# A nanobody against ferrous iron transport protein A

The target is ferrous iron transport protein A (FeoA) from Myxococcia, a small protein associated with bacterial iron uptake. The site spans an exposed loop, neighbouring strands and parts of two helices.

Target sequence: MTVRLVDCRKGDRVRIVRLDAGHGASLQLIHLGLDVGHTVEVLQRSPLHGPVLVSHDGTEVAIGHGLAEKILVEKE

Starting nanobody: QVQLQESGGGLVQAGGSLRLSCKASGILSRFDYLTWYRQAPGKERELVALIDSRDRTDTVDSVKGRFTISRDNVQNTVYLEMNNLKPEDTAVYYCNAQRFDSARSYWGQGTQVTVSS

Predicted starting complex, target first:
């Protein structure tokens, strides 16, 4: 089942299946190692539509909420 | 490129107060969210307090009523006022600046806060 990254809960391990973001934002994600096929753990959602904090290979990455709405994932 | 530099950490007795500062090398008002995180040894980094572009704030329950985030857009500085400190507040504190539509965020190098009992 495909869901948006912003709709995941703390502790979810998810695999990126699609990036609906623009070219520049997709390149930002790819540069951080967050491309289609990669798995991340959701560490925290922030209040006030703040950033989503994820872990990728032990590295914490904060992703803006608006961009996280455009990252489609599947729970593993 | 924006650089963030935290200061104001140190050793304090339980019940004491500290004020952390995070100075930006650029314009803070261009960011949508300014956040303090902390990380204790052996633990995941966790959100402490957040302020948005409309100056709405929120804090994690464990520090509610004790910690206050604020900012000064003229000085390009974010503050964390910490009162009634407890040993469990011991951590490295990081400030972060983030835009709503970006994966690019800026982190400071952190400042150590140690609360002795």
């Amino acid at each position: 089942m495909t869901v948006r990254l912003v709709d995941c809960r703390k502790g979810d391990r998810v695999r990126i299946v699609r990036l609906d973001a623009g070219h520049g934002a997709s390149l930002q994600l790819i540069h951080l190692g967050l491309d289609v096929g990669h798995t991340v753990e959701v560490l925290q959602r922030s209040p006030l539509h703040g950033p989503v904090l994820v872990s990728h290979d032990g590295t914490e990455v904060a992703i803006g909420h608006g961009l996280a709405e455009k990252i489609l994932v599947e729970k593993e | 490129q924006v650089q963030l530099q935290e200061s104001g950490g140190g050793l304090v007795q339980a019940g004491g107060s500290l004020r952390l500062s995070c100075k930006a090398s650029g314009i803070l008002s261009r960011f949508d969210y300014l956040t303090w995180y902390r990380q204790a040894p052996g633990k995941e980094r966790e959100l402490v307090a957040l302020i948005d572009s409309r100056d709405r704030t929120d804090t994690v329950d464990s520090v509610k009523g004790r910690f206050t985030i604020s900012r000064d857009n003229v000085q390009n500085t974010v503050y964390l006022e910490m009162n009634n400190l407890k040993p469990e507040d011991t951590a490295v504190y990081y400030c972060n600046a983030q835009r709503f539509d970006s994966a690019r965020s800026y982190w400071g190098q952190g400042t150590q806060v140690t609360v002795s009992s």

All structures and outcomes here come from prediction, and none is a laboratory measurement. Residues are numbered sequentially along each chain, without an antibody numbering scheme. Each candidate carries substitutions in the binder and is compared with the template, the best design up to that point.

## CDR2 and the base of CDR3

Would the L50I candidate bind less well than the template? No, it is predicted to bind better. In CDR2, Leu50 rests on the target's Leu48, whereas Ile50 rests on its Pro47, which the binder's framework Leu47 now meets too. Branching nearer the backbone may suit the proline ring. L50I joins the template.

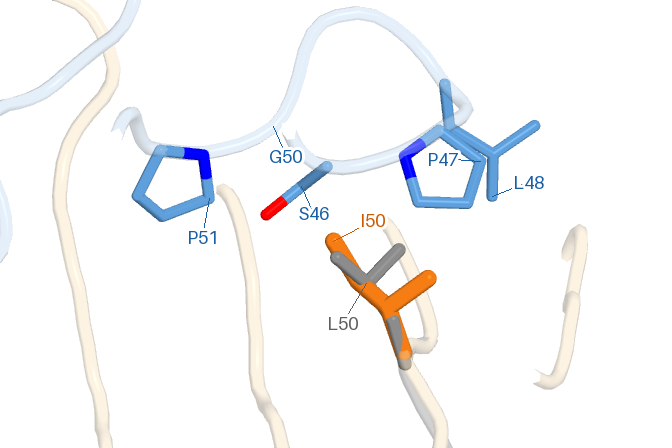
L50I beside target Pro47 and Leu48, with the old side chain gray, the new one orange and target residues blue. In every panel, a dashed line is a polar contact in that particular model; a bond that most other predictions lack is treated as absent in the text.

Does Q98Y improve complementarity with the target? No, predicted binding worsens sharply. Gln98 in CDR3 lies against the target's Pro51, Ala62 and Gly64. With tyrosine no reliable complex emerges, so crowding by the ring is only a guess.

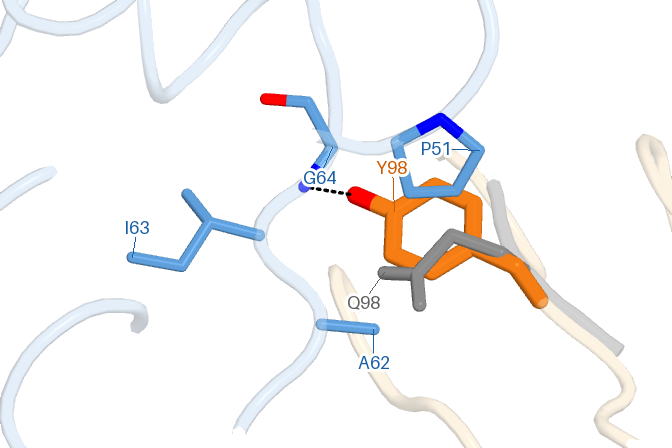
Q98Y with target Pro51, Ala62 and Gly64.

Weaker or stronger: the binder with D52P, T57R and D58T in CDR2? Much weaker, by prediction. Pro52 gains contact with the target's Leu48, Arg57 only grazes it, and Thr58 keeps the aspartate's contacts with target Pro47 and Leu48. Elsewhere, binder Tyr33 stops resting on Leu48 and binder Arg45 leaves target Glu60. No one substitution can be blamed.

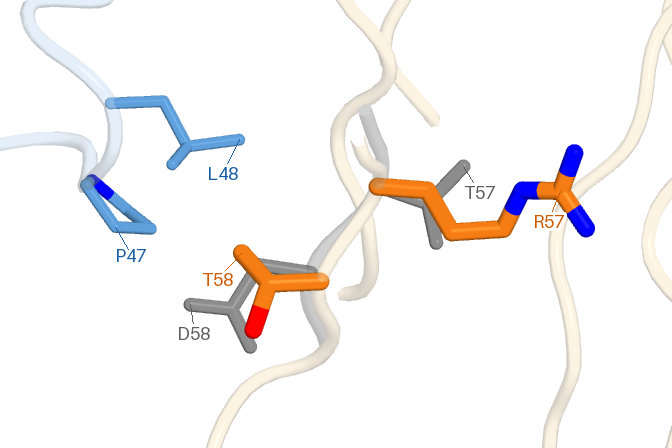
D58T and T57R near target Pro47 and Leu48.

How would I50T with N96F change engagement with the target? It greatly weakens predicted engagement, leaving no trustworthy pose. Threonine puts a smaller, polar group where Ile50 meets the target's Pro47, and phenylalanine adds bulk where CDR3's Asn96 just brushes target Ala62. Either could be responsible.

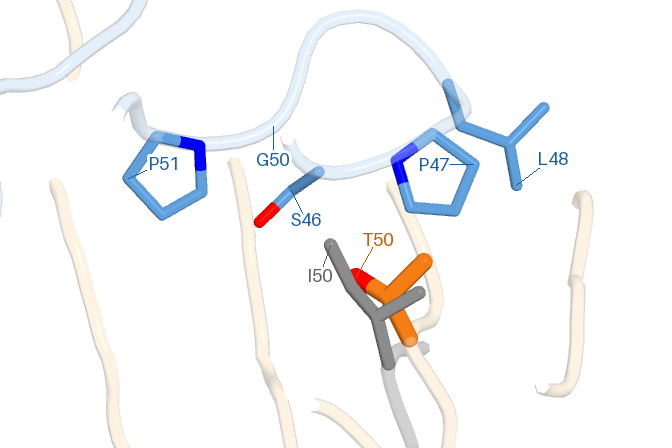
I50T beside target Pro47 and Leu48.

## CDR3 and the target's helices

In what direction, if any, would D101V move binding? Downward, in the prediction. Asp101 hardly reaches the target's Gly66 and Leu67. Val101 settles against Gly66, but the binder's Phe100 loses its backbone hydrogen bond with Leu67. The nonpolar contact may come at the cost of the loop's alignment.

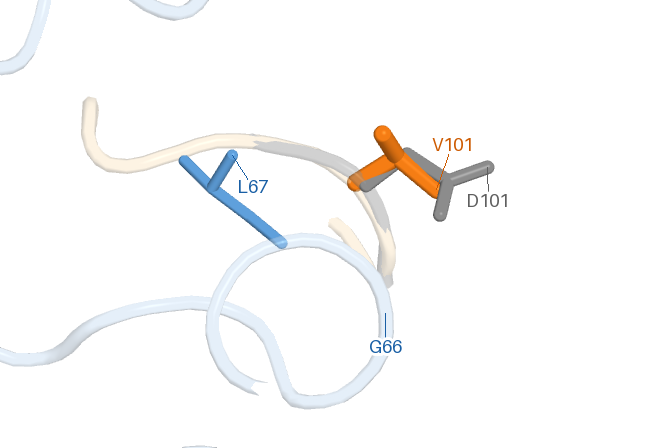
D101V with target Gly66 and Leu67.

What is the expected affinity change for Q98W? A decrease. Tryptophan keeps the glutamine's contacts with target Pro51 and Ala62 but loses Gly64. Binder Arg104 and Trp107 gain hydrogen bonds to the target's backbone, while binder Tyr33 loses its hold on target Leu48. Aromatic rings seem ill suited to position 98, though size alone cannot explain why the larger tryptophan does less harm than tyrosine.

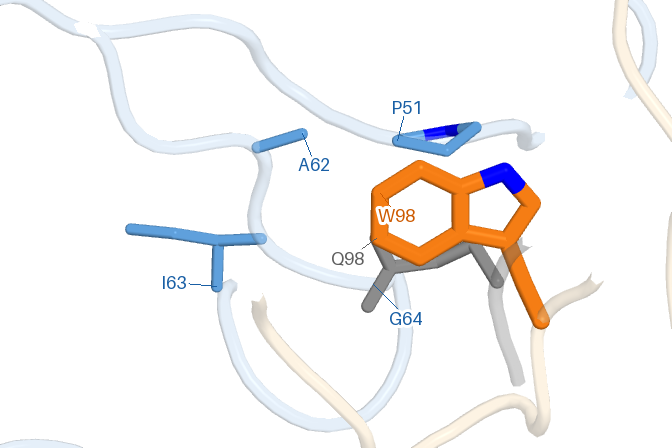
Q98W with target Pro51, Ala62 and Gly64.

Would the F100L candidate bind less well than the template? Yes, far less well in the model. Phe100 lies on the target's His65 and Gly66, and its backbone hydrogen-bonds with both and with Leu67. Leucine keeps the side-chain contacts but loses the His65 bond, and the binder's Tyr33–Leu48 and Arg45–Glu60 contacts with the target lapse. These changes only partly explain so large a drop.

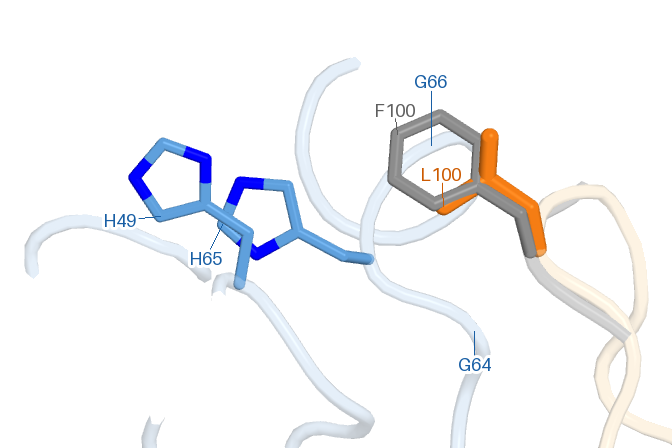
F100L against target His65 and Gly66.

Does F100Q improve complementarity? No, computed binding worsens, though less than with leucine. Gln100 retains backbone bonds with the target's Gly66 and Leu67, but gives up the His65 bond and the ring's close contacts. Its amide finds no hydrogen-bond partner on the target to compensate.

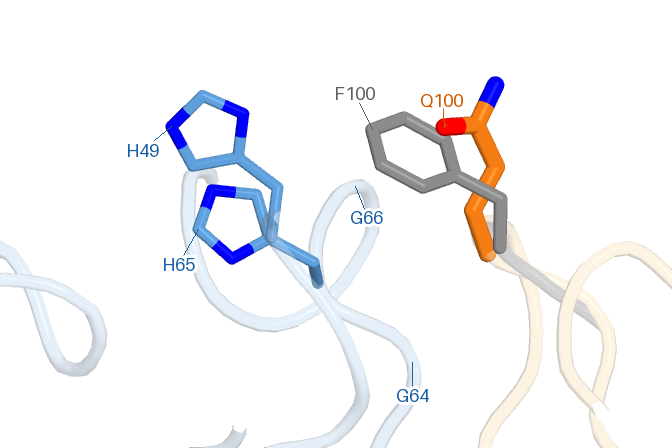
F100Q near target His65 and Gly66.

Weaker or stronger: the binder with F100D and R104N? Stronger, by prediction. In place of the ring's contacts, the Asp100 side chain hydrogen-bonds to the backbone of target His65 and Gly66. These residues begin a helix, where exposed NH groups typically welcome a short, negatively charged side chain. Arg104 only skims target Gln28, whereas Asn104 pairs backbone to backbone with target Ala62. Binder Arg45 and Trp107 also gain hydrogen bonds to target Glu60, although binder Tyr33 releases Leu48. The credit cannot be divided, and both substitutions enter the template.

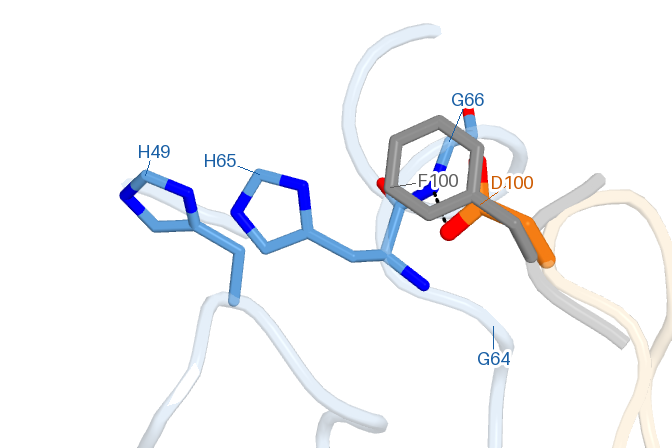
F100D with target His65 and Gly66.

How would R56Y, D100M and D101S together change engagement? They weaken it in the model. Met100 leans on the target's His65 but cannot replace the aspartate's side-chain hydrogen bonds, a plausible cost. Tyr56 in CDR2 and Ser101, like their predecessors, scarcely touch the target. Binder Gln98 also loses a hydrogen bond to target Ala62.

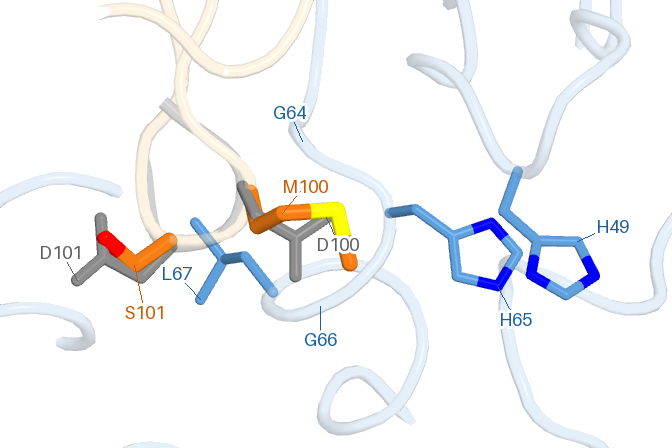
D100M and D101S near target His65, Gly66 and Leu67.

In what direction, if any, would A103P move binding? No clear direction; the prediction stays about level. Ala103 touches the target's Ile63 and hydrogen-bonds through its backbone to Gln28. Proline, which has no backbone NH, loses that bond but nestles among target Gln28, Leu29, Leu32 and Leu67. The gains and losses seem to cancel, and the template keeps alanine.

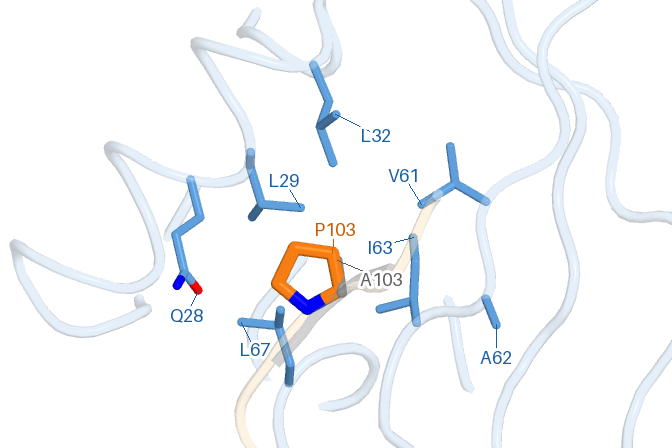
A103P among target Gln28, Leu29, Leu32 and Leu67.

## The target's exposed loop and adjoining strands

What is the expected affinity change for D58L? A large decrease. Leucine meets the same target residues as Asp58, Pro47 and Leu48, so this apparently natural hydrophobic match adds no new partner. Farther away, binder Asp100 loses its bond to target His65, and binder Asn104 its pairing with Ala62. The binder may be shifting, but the local contacts do not explain the decline.

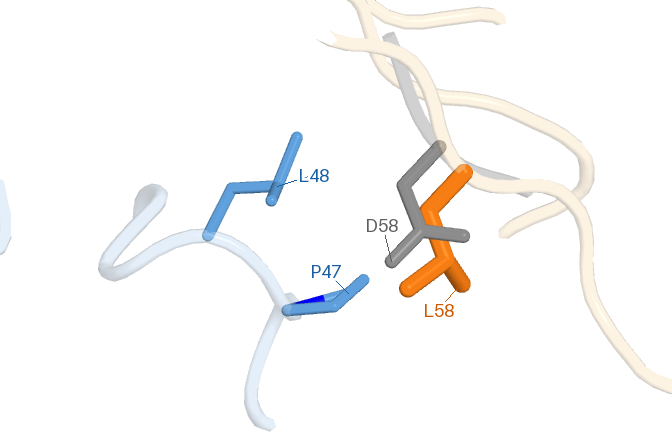
D58L beside target Pro47 and Leu48.

Would the candidate with Y33S, N96E and D101S bind less well than the template? Yes, it is predicted to bind much less well. Tyr33 in CDR1 covers the target's His49, Gly50 and Pro51 and hydrogen-bonds to the His49 backbone. Serine does little more than graze Pro51, while Glu96 and Ser101 remain marginal. Losing the tyrosine is the likeliest cause, though it is not tested alone.

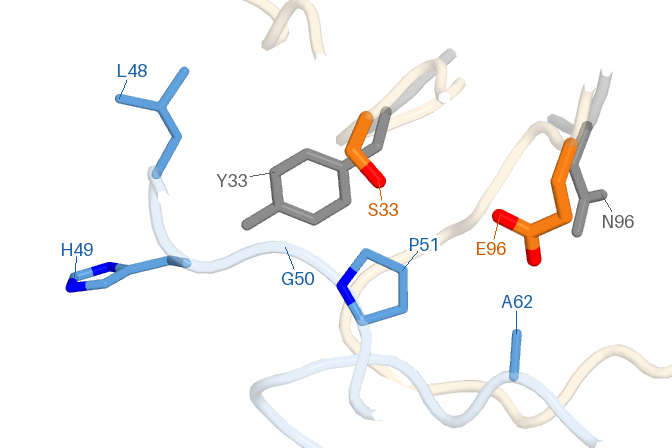
Y33S and N96E near target His49, Gly50, Pro51 and Ala62.

Does I50L with N104G improve complementarity? No, modelled binding worsens. Ile50 by now touches both Pro47 and Leu48 on the target, and leucine keeps only Leu48, consistent with the earlier preference for isoleucine. Gly104 preserves the backbone pairing with target Ala62, but its flexibility may loosen CDR3, where Gln98 loses its own bond to that residue.

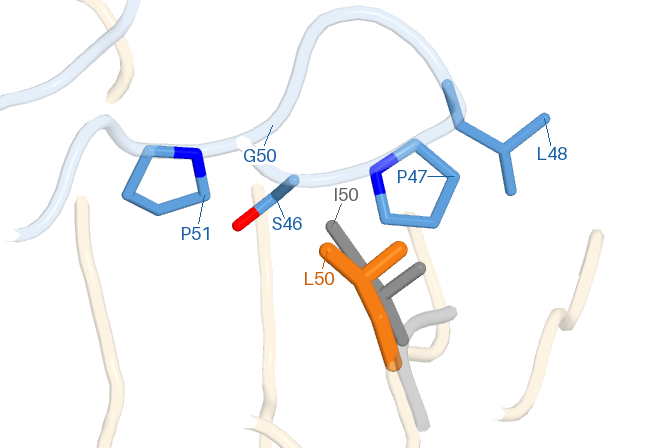
I50L beside target Pro47 and Leu48.

Weaker or stronger: the binder with D58G, Q98V and S105K? Stronger, according to the prediction. Gly58 largely withdraws from the target's Pro47 and Leu48, while binder Leu47 gains contact with target Ser46 and Pro47. Val98 keeps the glutamine's contact with target Pro51 but drops those with Ala62. In CDR3, where Ser105 hardly reaches the target, Lys105 lies across its Leu32, Thr59 and Val61, presumably using the hydrocarbon part of its side chain. The gain comes despite losing binder Arg45's salt bridge with target Glu60 and binder Asp100's bond to His65. All three substitutions join the template, with no way to apportion credit.

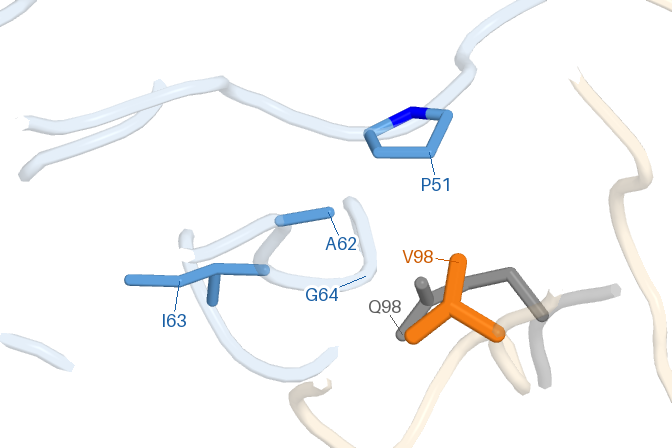
Q98V with target Pro51 and Ala62.

How would Y33D, D52E and R99D change engagement? They greatly weaken predicted engagement, and no dependable pose remains. Aspartate removes the Tyr33 ring from the target's His49–Pro51 stretch. In the template, Asp52 and CDR3's Arg99 only skim target Leu48 and Gly64, respectively. The missing ring and the added negative charge are both possible causes.

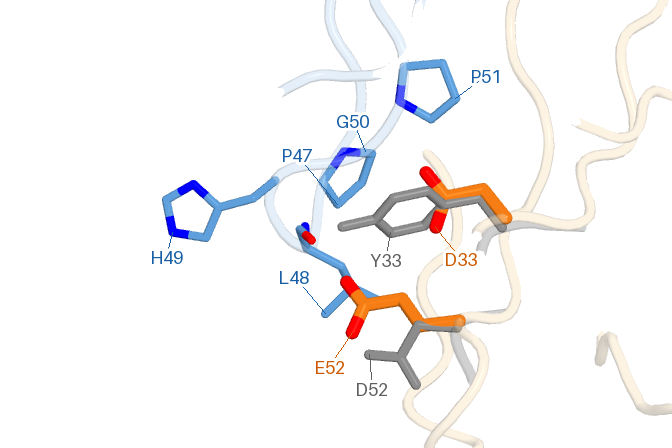
Y33D and D52E, laid onto the template's pose, near target Leu48, His49 and Pro51.

In what direction, if any, would I50T, R56F and V98I move binding? Downward, as computed. Thr50 keeps the target's Pro47 but loses Leu48, which Phe56 now contacts more closely than arginine does. Ile98 reaches beyond target Pro51 to Ala62 and Ile63, and binder Arg45 regains its salt bridge with Glu60. These additions evidently fall short, perhaps because threonine poorly replaces Ile50.

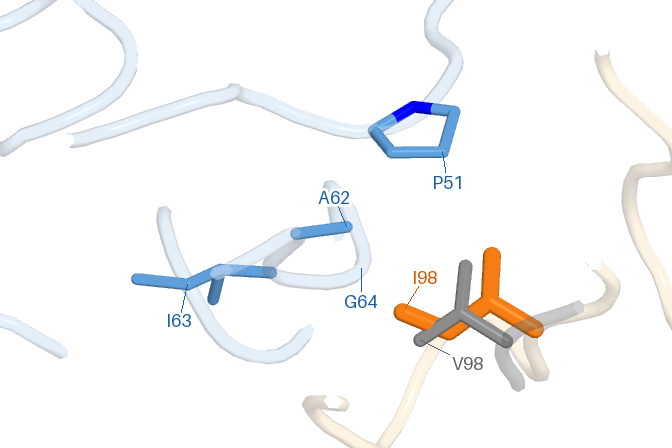
V98I with target Pro51, Ala62 and Ile63.

## The whole interface

The best design overall carries L50I, D58G, Q98V, F100D, R104N and S105K. Its interface is modelled with confidence, and it is predicted to bind far better than the starting nanobody.

Final sequence: QVQLQESGGGLVQAGGSLRLSCKASGILSRFDYLTWYRQAPGKERELVAIIDSRDRTGTVDSVKGRFTISRDNVQNTVYLEMNNLKPEDTAVYYCNAVRDDSANKYWGQGTQVTVSS

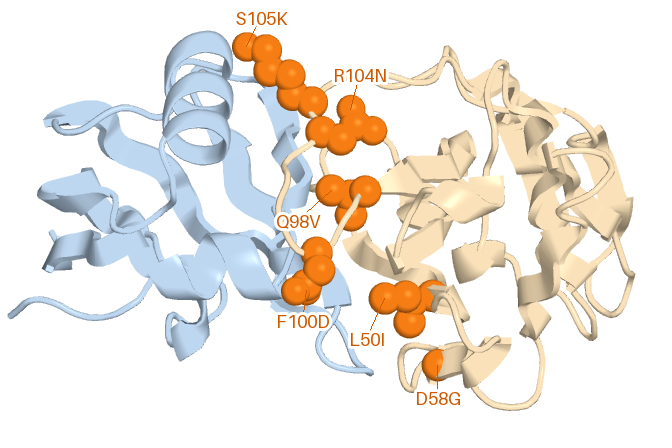
The final complex, with the target pale blue, the binder pale orange and side chains that differ from the start as orange spheres.

What does this target want from a binder? At its Pro47–Pro51 loop, the predictions favor isoleucine at binder position 50 and keeping Tyr33, which offers both a ring and a hydrogen bond. Glycine at 58 and compact valine at 98 suit this region as part of a group. At the start of the target's His65 helix, they favor aspartate at binder position 100, introduced together with Asn104, whose backbone pairs with target Ala62. Position 103 accepts alanine or proline, and the long Lys105 covers the target's Leu32 and Val61. The binder's framework contributes too, with Tyr37 and Trp107 on target Leu53 and Leu47 on target Ser46 and Pro47.

The predictions disfavor aromatic rings at binder position 98, leucine at 58, leucine or glutamine at 100, valine at 101, and combinations that replace Tyr33 or Ile50. They favor hydrogen bonds to the target's exposed backbone and well-fitted side chains over simply adding hydrophobic bulk.